Researcher: This site on YhcF, a GntR-family DNA-binding transcriptional regulator, mixes charged side chains with nonpolar ones. A binder has to cover that surface while making up for the water it strips from the polar groups. The design is a minibinder of 74 residues.

The target sequence: MSTPPLITIDPTQPVPPYVQIRDQIADLIGTGELPEGTRLPPVRQLAADLGLATGTVARAYQELEATAHLTTRRGGGTRVAPQPGGSRDAIVRQHAAEFAATMRRLGVTQAEATAAVEAAFTRRAEA

The starting binder: SNYNNPYNYEVDGLTDEQQNEDLIGLKERFKEAALELARKLGLSEEEAQSPAFFELAMDIFYAELAKEEAAADQ

Modelled complex:
Amino acid sequence: MSTPPLITIDPTQPVPPYVQIRDQIADLIGTGELPEGTRLPPVRQLAADLGLATGTVARAYQELEATAHLTTRRGGGTRVAPQPGGSRDAIVRQHAAEFAATMRRLGVTQAEATAAVEAAFTRRAEA
Amino acid sequence: SNYNNPYNYEVDGLTDEQQNEDLIGLKERFKEAALELARKLGLSEEEAQSPAFFELAMDIFYAELAKEEAAADQ
Repeated sequence: MSTPPLITIDPTQPVPPYVQIRDQIADLIGTGELPEGTRLPPVRQLAADLGLATGTVARAYQELEATAHLTTRRGGGTRVAPQPGGSRDAIVRQHAAEFAATMRRLGVTQAEATAAVEAAFTRRAEA
Repeated sequence: SNYNNPYNYEVDGLTDEQQNEDLIGLKERFKEAALELARKLGLSEEEAQSPAFFELAMDIFYAELAKEEAAADQ
């Protein structure tokens, strides 16, 4: 009874549903609401619950595995992976992965991306 | 009732119709599709393992999967 929905999809946002799922799960892991070892719903069950195609959820889960948030075992389902740096580390990894992917699509080199992050941390008036 | 076997493949093993709902099965299908795409494009091993190719292969695979799922709803 006390199990509110883990994920809410906003179809009015320009962000694809699989990104919304991925980011929300990463945030729940980062806040500690989904501790290490917690079992996530099977892909087909979550897709049915959200009214989405199973491939949409599968992509979100696969991307979360690629960034070490989740692990999947045959017969054991999908679970929150160990977070050796804690929940803060999980959040950092997700944002870093998303940033790197965007930079690659734009043709920005790693050196340029690194410089941009450094500049953002200083937050000076000049661009 | 085979509930004491956490590695019960039959419980997680799905029919071909259900394969798209099994994450492990989709990951296996993705690997095969990515290898075939790399072969068709004539990519070197280094290119086929690059992050850029992985992102391209993911986009293509899940776009194709979405078309398959939409057609199945007809």

Modeller: Every structure and every effect on binding described here is computed, not measured. Each step makes replacements in the working design, meaning the best binder so far. Position numbers refer to the binder, and I flag the target's residues as such.

Researcher: With F to G at position 30 and E to T at position 69, would you call the result a stronger or weaker binder?

Modeller: Far weaker, by prediction. In helix 1, F30 only grazes target Q62, while E69 in helix 3 hydrogen-bonds to target T54 and the backbone of target G55. The variant has no reliable placement on the target. Glycine may destabilize the helix, and threonine may be too short for those bonds, but the effects cannot be separated.

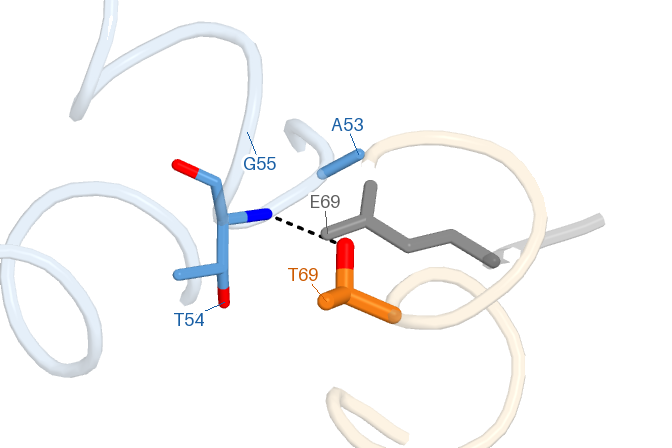
E to T at position 69, with the old side chain gray, the new one orange, and target A53, T54 and G55 blue. In every panel, a dashed line is a polar contact in that particular model; only those that persist from model to model count as bonds in the text.

Researcher: Tell me whether P to Y at position 6 leaves binding better or worse than in the working design.

Modeller: Neither; predicted binding looks about equal. Neither proline nor tyrosine keeps up a contact with the target from this loop position. The starting sequence stays.

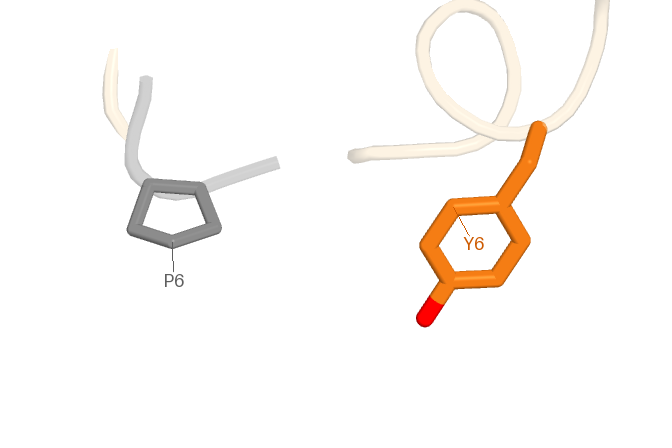
P to Y at position 6, with the old binder laid onto the new pose and no target residue close enough to draw.

Researcher: Describe how a variant with Y to D at position 9 and D to I at position 12 binds by comparison.

Modeller: It is expected to bind much as the working design does, although its pose shifts. Neither loop position has a lasting target contact before or after, and neither replacement is kept.

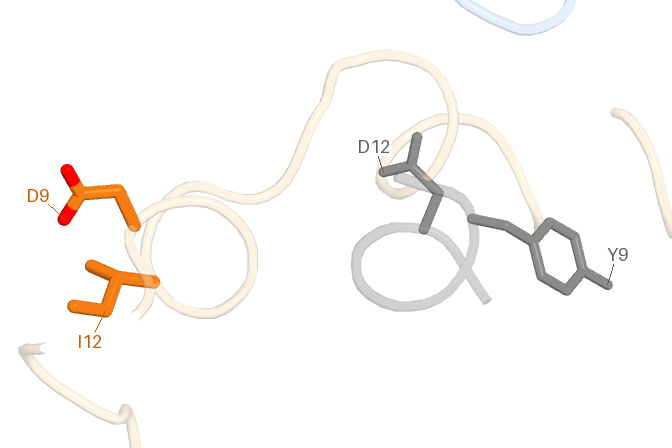
Y to D at position 9 and D to I at position 12, with the old binder overlaid on the new pose and no target residue in range.

Researcher: With Y to L at position 7 and D to E at position 16, is binding tightened or loosened?

Modeller: Tightened, by the look of the prediction. Neither old residue engages the target steadily. Now L7 brushes target R39, and E16 in helix 1 packs against that arginine and forms a salt bridge with it. Binder V11 also settles against target R44. Glutamate's extra methylene plausibly brings the charge within reach, though the step isolates neither replacement. Both enter the working design.

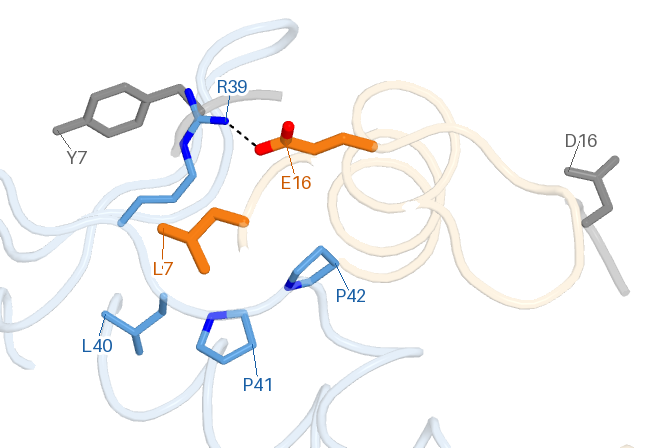
Y to L at position 7 and D to E at position 16 near target R39, L40, P41 and P42, with the old binder overlaid on the new pose.

Researcher: I'm thinking about E to D at position 55 with Y to D at position 62. Worth it?

Modeller: Probably not; binding is predicted to fall sharply. In helix 3, E55 forms a salt bridge with target R104, while Y62 lies against target G55, A58 and R59 and hydrogen-bonds to target Q62. No dependable pose remains. Aspartate probably cannot cover the surface that the ring does, and the shorter acid at 55 may add to the loss.

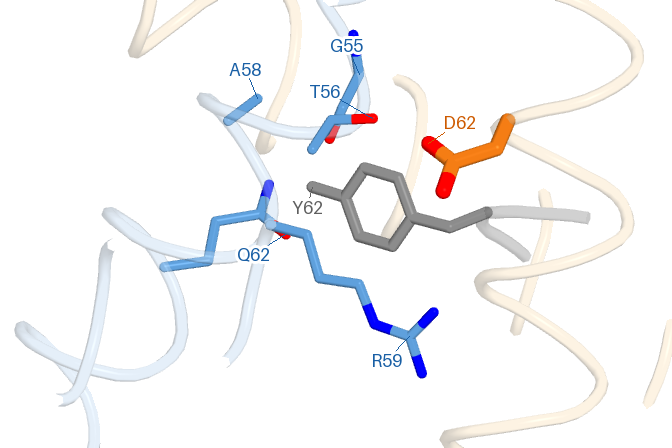
Y to D at position 62, with target G55, T56, A58, R59 and Q62.

Researcher: Would K to E at position 27 and M to R at position 58 make a stronger or weaker binder?

Modeller: Much weaker, as modelled. K27 in helix 1 rests against target Q62 and E65, pairing with the latter's charge, and M58 in helix 3 contacts target R59, Q62 and E63. The variant cannot be placed with confidence. Each replacement would put like charges together, so repulsion at either position could be responsible.

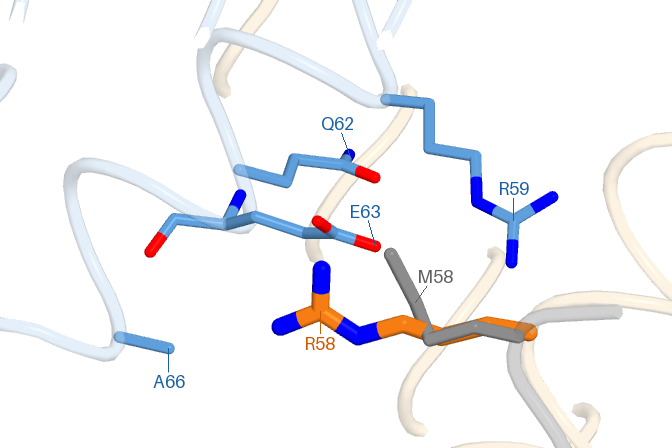
M to R at position 58, with target R59, Q62, E63 and A66.

Researcher: Does V to L at position 11, with L to R at position 26, leave binding better or worse?

Modeller: Far worse in the prediction. Loop residue V11 sits against target R44 and Q45, and L26 in helix 1 just reaches target A58. No convincing complex emerges afterward. A large charged side chain may fit poorly at 26, but the bulkier leucine at 11 could also matter.

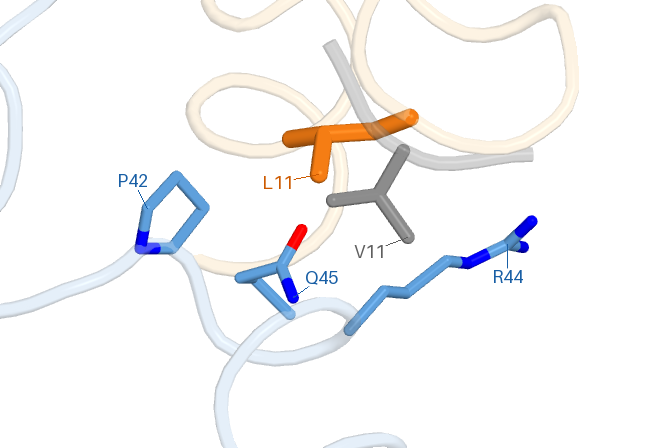
V to L at position 11, with target P42, R44 and Q45.

Researcher: How does the variant with E to Q at position 21 and K to L at position 27 compare?

Modeller: It is predicted to bind far more weakly than the working design. E21 in helix 1 lies against target R74, and K27 has its salt bridge to target E65. With both charges removed, the binder finds no trustworthy pose. Lost charge complementarity is a reasonable inference, though neither position is singled out.

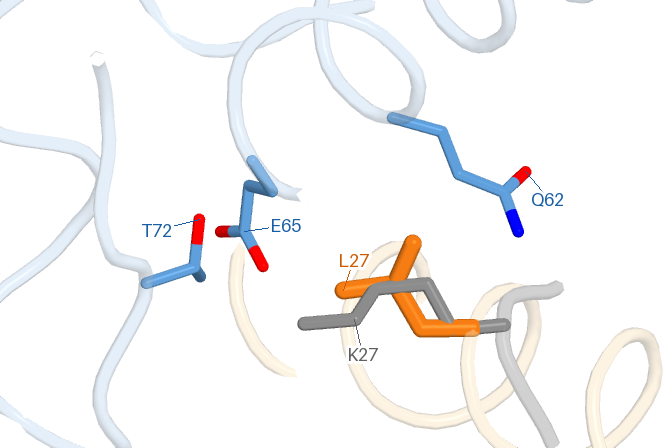
K to L at position 27, with target Q62, E65 and T72.

Researcher: Does E to Q at position 17 tighten or loosen binding?

Modeller: Seemingly neither, as computed. E17 in helix 1 only skims target G75, and glutamine has no persistent partner. Binder E69 picks up a hydrogen bond to the backbone of target G55, without a net gain. E17 stays.

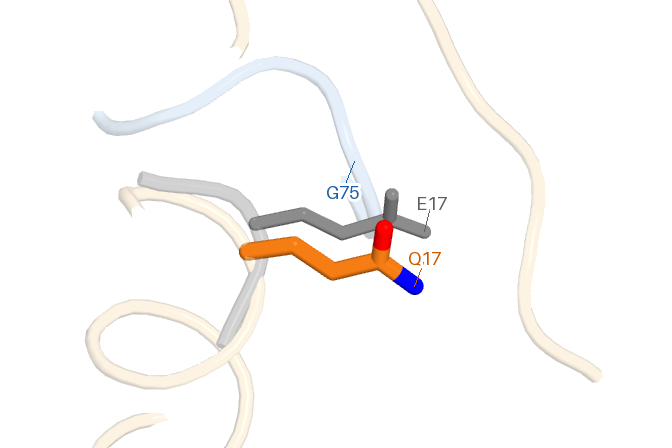
E to Q at position 17, with target G75.

Researcher: What about V to G at position 11 and L to E at position 14? Worth it?

Modeller: Not for binding; no change is expected. V11 gives up its packing against target R44 and Q45, L14 loses its contact with target R44, and neither new residue holds on to the target. These loop contacts appear dispensable here. The working design is unchanged.

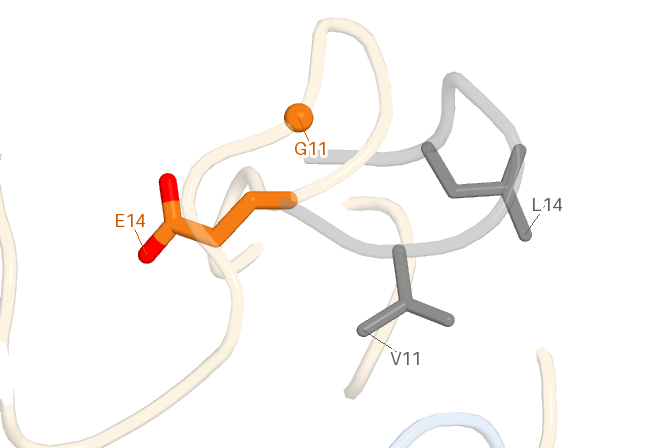
V to G at position 11 and L to E at position 14, with the old binder overlaid on the new pose and no target residue near enough to show.

Researcher: If L to E at position 14 came with L to Q at position 23, would the binder be stronger or weaker?

Modeller: Weaker, according to the prediction. L23 in helix 1 nestles among target V43, A58, Y61 and T72, whereas glutamine keeps only the valine contact. Position 14 trades packing against target R44 for a salt bridge, and binder V11 loses touch with that arginine. Since E14 is tolerated in the previous step, the likelier cause is a polar amide facing a largely nonpolar patch.

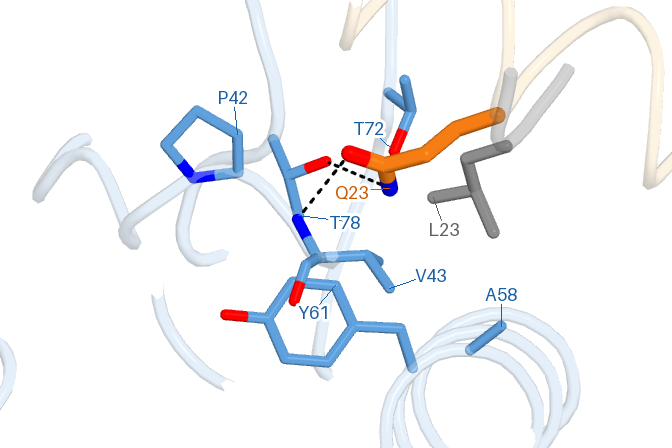
L to Q at position 23, with target P42, V43, A58, Y61, T72 and T78.

Researcher: Tell me whether L to Y at position 7 and D to E at position 22 leave binding better or worse.

Modeller: Better, as predicted. Position 7 returns to tyrosine and loses its faint touch on target R39. Position 22, in helix 1, forms a salt bridge with target R44 with either acid, and binder Q19 gains a hydrogen bond to that arginine's backbone. The longer acid may let the helix sit more comfortably, but the contacts leave the cause unsettled. Both replacements carry forward.

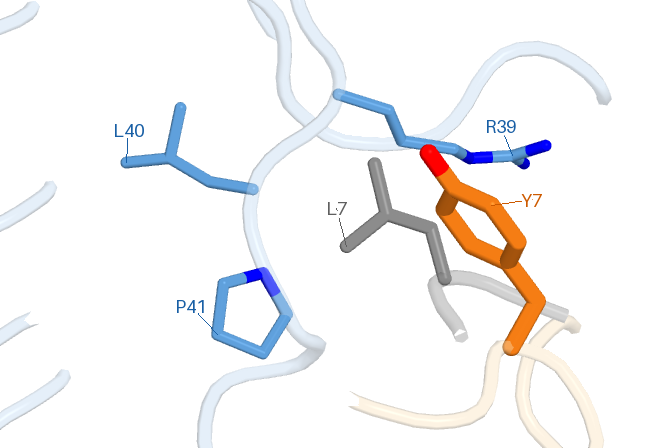
L to Y at position 7, with target R39, L40 and P41.

Researcher: Describe binding with L to Y at position 23.

Modeller: It is predicted to be far tighter than in the working design. In that design's pose, leucine contacts target V43 and A58. Tyrosine keeps these, reaches target Y61 and T72, and hydrogen-bonds to target E65 and the backbone of target Q62. Its ring seems to fill the nonpolar patch while its hydroxyl meets the polar rim.

Elsewhere, binder E69 gains a bond to the backbone of target G55, while binder Q19 loses its bond to target R44 and binder N20 its packing against target G77. Y23 joins the working design.

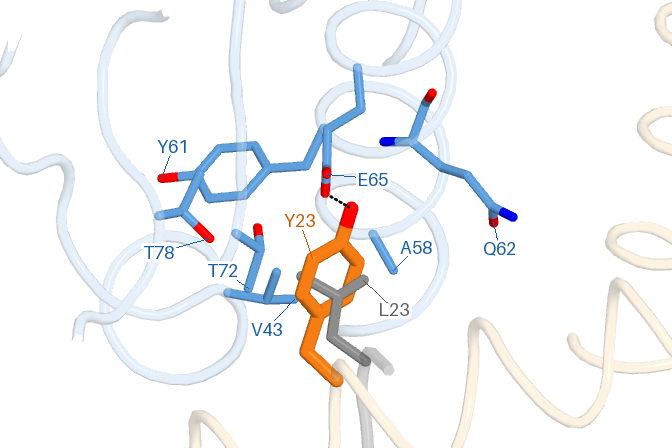
L to Y at position 23, with target V43, A58, Y61, Q62, E65 and T72.

Researcher: With Y to A at position 62, is binding tightened or loosened?

Modeller: Loosened, going by the model. Alanine only brushes target R59, giving up the ring's packing across target G55, A58 and R59 and the hydrogen bond to target Q62. Nearby, binder Y23 and F54 gain packing with target Q62 and E63 respectively, while binder F30 and M58 lose it. That rearrangement apparently cannot make up for the missing ring.

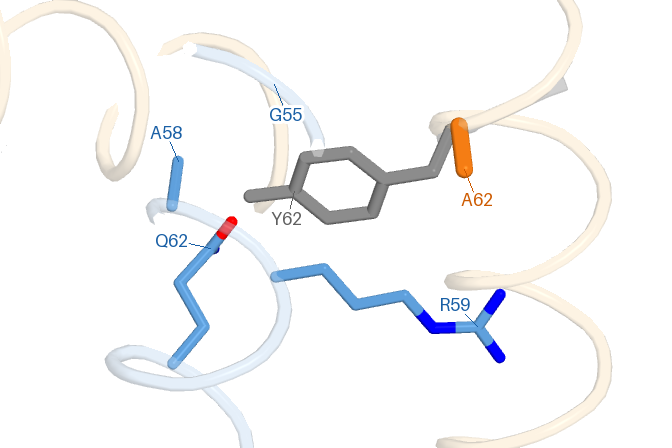
Y to A at position 62, with target G55, A58, R59 and Q62.

Researcher: Is Y to S at position 9 worth making?

Modeller: Not for binding, which is expected to stay level. In the working design, Y9 now leans on target Q45, which serine hardly reaches. Binder N20 gains a hydrogen bond to the backbone of target R73. The loop's ring seems to matter little, and Y9 stays.

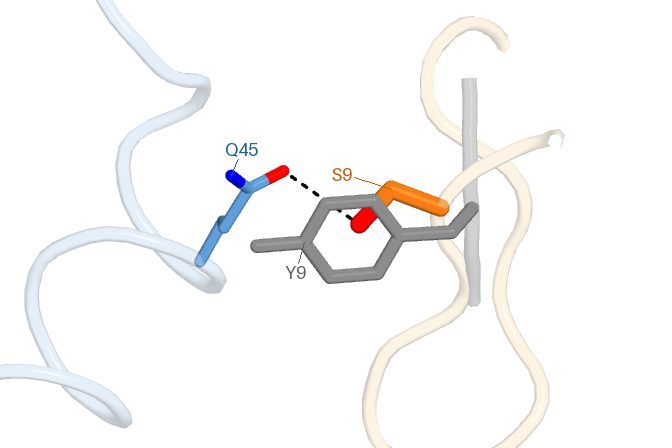
Y to S at position 9 beside target Q45, with the old binder overlaid on the new pose.

Researcher: Would Y to M at position 7 give a stronger or weaker binder?

Modeller: Neither; computed binding is comparable. Y7 now contacts target M1, whereas methionine lightly touches target R39, L40 and P41. Binder N20 again bonds to the backbone of target R73. This looks like an exchange of minor contacts, and it is not kept.

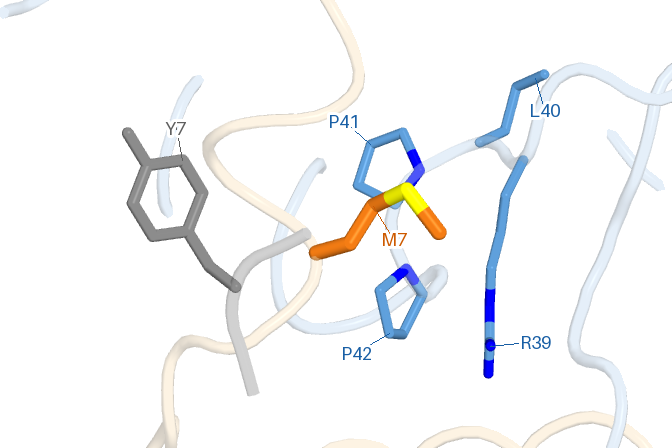
Y to M at position 7 near target R39, L40, P41 and P42, with the old binder overlaid on the new pose.

Researcher: Is binding better or worse with N to I at position 20 and K to E at position 40?

Modeller: Neither; it looks about equal in the prediction. N20 in helix 1 skims target R39, P42 and G77, and isoleucine packs against that glycine. Position 40 has no steady partner with either charge. Binder E69 loses its bond to the backbone of target G55, so small effects may cancel. The working design stands.

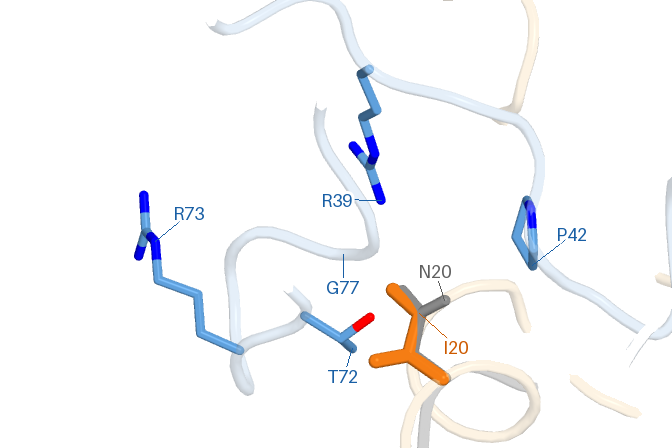
N to I at position 20, with target R39, P42, T72, R73 and G77.

Researcher: Describe how the variant with S to K at position 1 and Y to V at position 23 binds.

Modeller: Far more weakly than the working design, the model predicts. Valine touches only target V43, losing tyrosine's wider packing and hydrogen bonds. The pose shifts, binder D12 stops packing against target R44, and binder Q19 loses a bond to the backbone of target Q45.

Position 1, previously unengaged, gains a salt bridge to target D49, and binder N20 bonds to the backbone of target R73, but these do not compensate. Valine's short reach is the likely cause, though it is not tested alone.

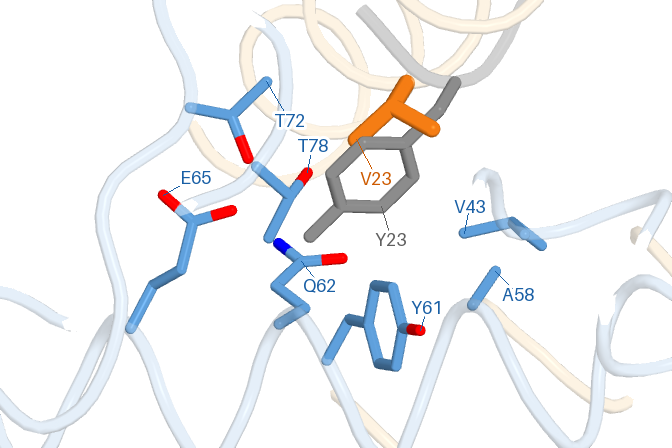
Y to V at position 23, with target V43, A58, Y61, Q62, E65 and T72.

Researcher: With V to Q at position 11 and Y to E at position 62, is binding tightened or loosened?

Modeller: Loosened, by the look of the model. Q11 keeps valine's contacts, adds target A48 and hydrogen-bonds to target Q45. E62 packs against target G55 and T56, hydrogen-bonds to that threonine and forms a salt bridge with target R59, but lacks tyrosine's contacts with target A58 and Q62.

The pose moves, bringing binder Y9 against target P41 and P42, and binder N20 against target G77. Meanwhile binder F30, F54 and M58 part from target Q62, A66 and E63 respectively. Together with the alanine variant, this suggests that position 62 needs its ring's packing more than a charge pair.

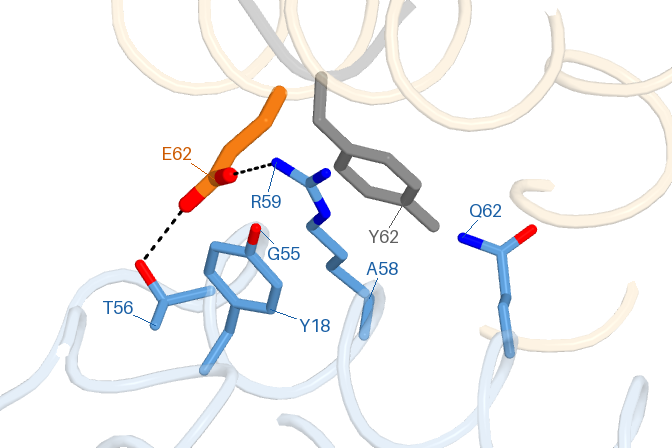
Y to E at position 62, with target Y18, G55, T56, A58, R59 and Q62.

Researcher: Which design comes out best overall?

Modeller: The one with D to E at position 16, D to E at position 22 and L to Y at position 23, with position 7 back at its starting tyrosine. It is predicted to bind far better than the start, and its interface is modelled with confidence.

Its sequence: SNYNNPYNYEVDGLTEEQQNEEYIGLKERFKEAALELARKLGLSEEEAQSPAFFELAMDIFYAELAKEEAAADQ

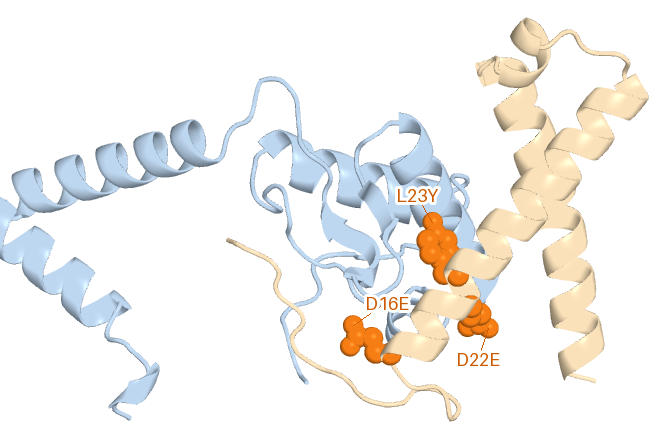
The whole final complex, with the target pale blue, the binder pale orange and the side chains that differ from the start as orange spheres.

Researcher: So what does this target want from a binder?

Modeller: The predictions favor tyrosines at positions 23 and 62, each supported by a replacement made alone. Y23 covers target V43, A58, Y61 and T72, Y62 covers target G55, A58 and R59, and both add hydrogen bonds.

Around them, the predictions favor complementary charges: binder E16 facing target R39, binder E22 facing target R44, binder E21 facing target R74, and binder K27 facing target E65, with an uncharged methionine at 58. That evidence comes from paired replacements and is less certain. Binder E28 and D59 also pair with target R74 and R59, but are never varied.

Most replacements tried in the early loop appear to matter little, and an added salt bridge is no guarantee of a gain. The predictions argue against small or nonaromatic polar residues at 23 and 62 and, more tentatively, against removing the positive charge at 27, placing arginine at 26 or 58, or putting glycine into the helix at 30.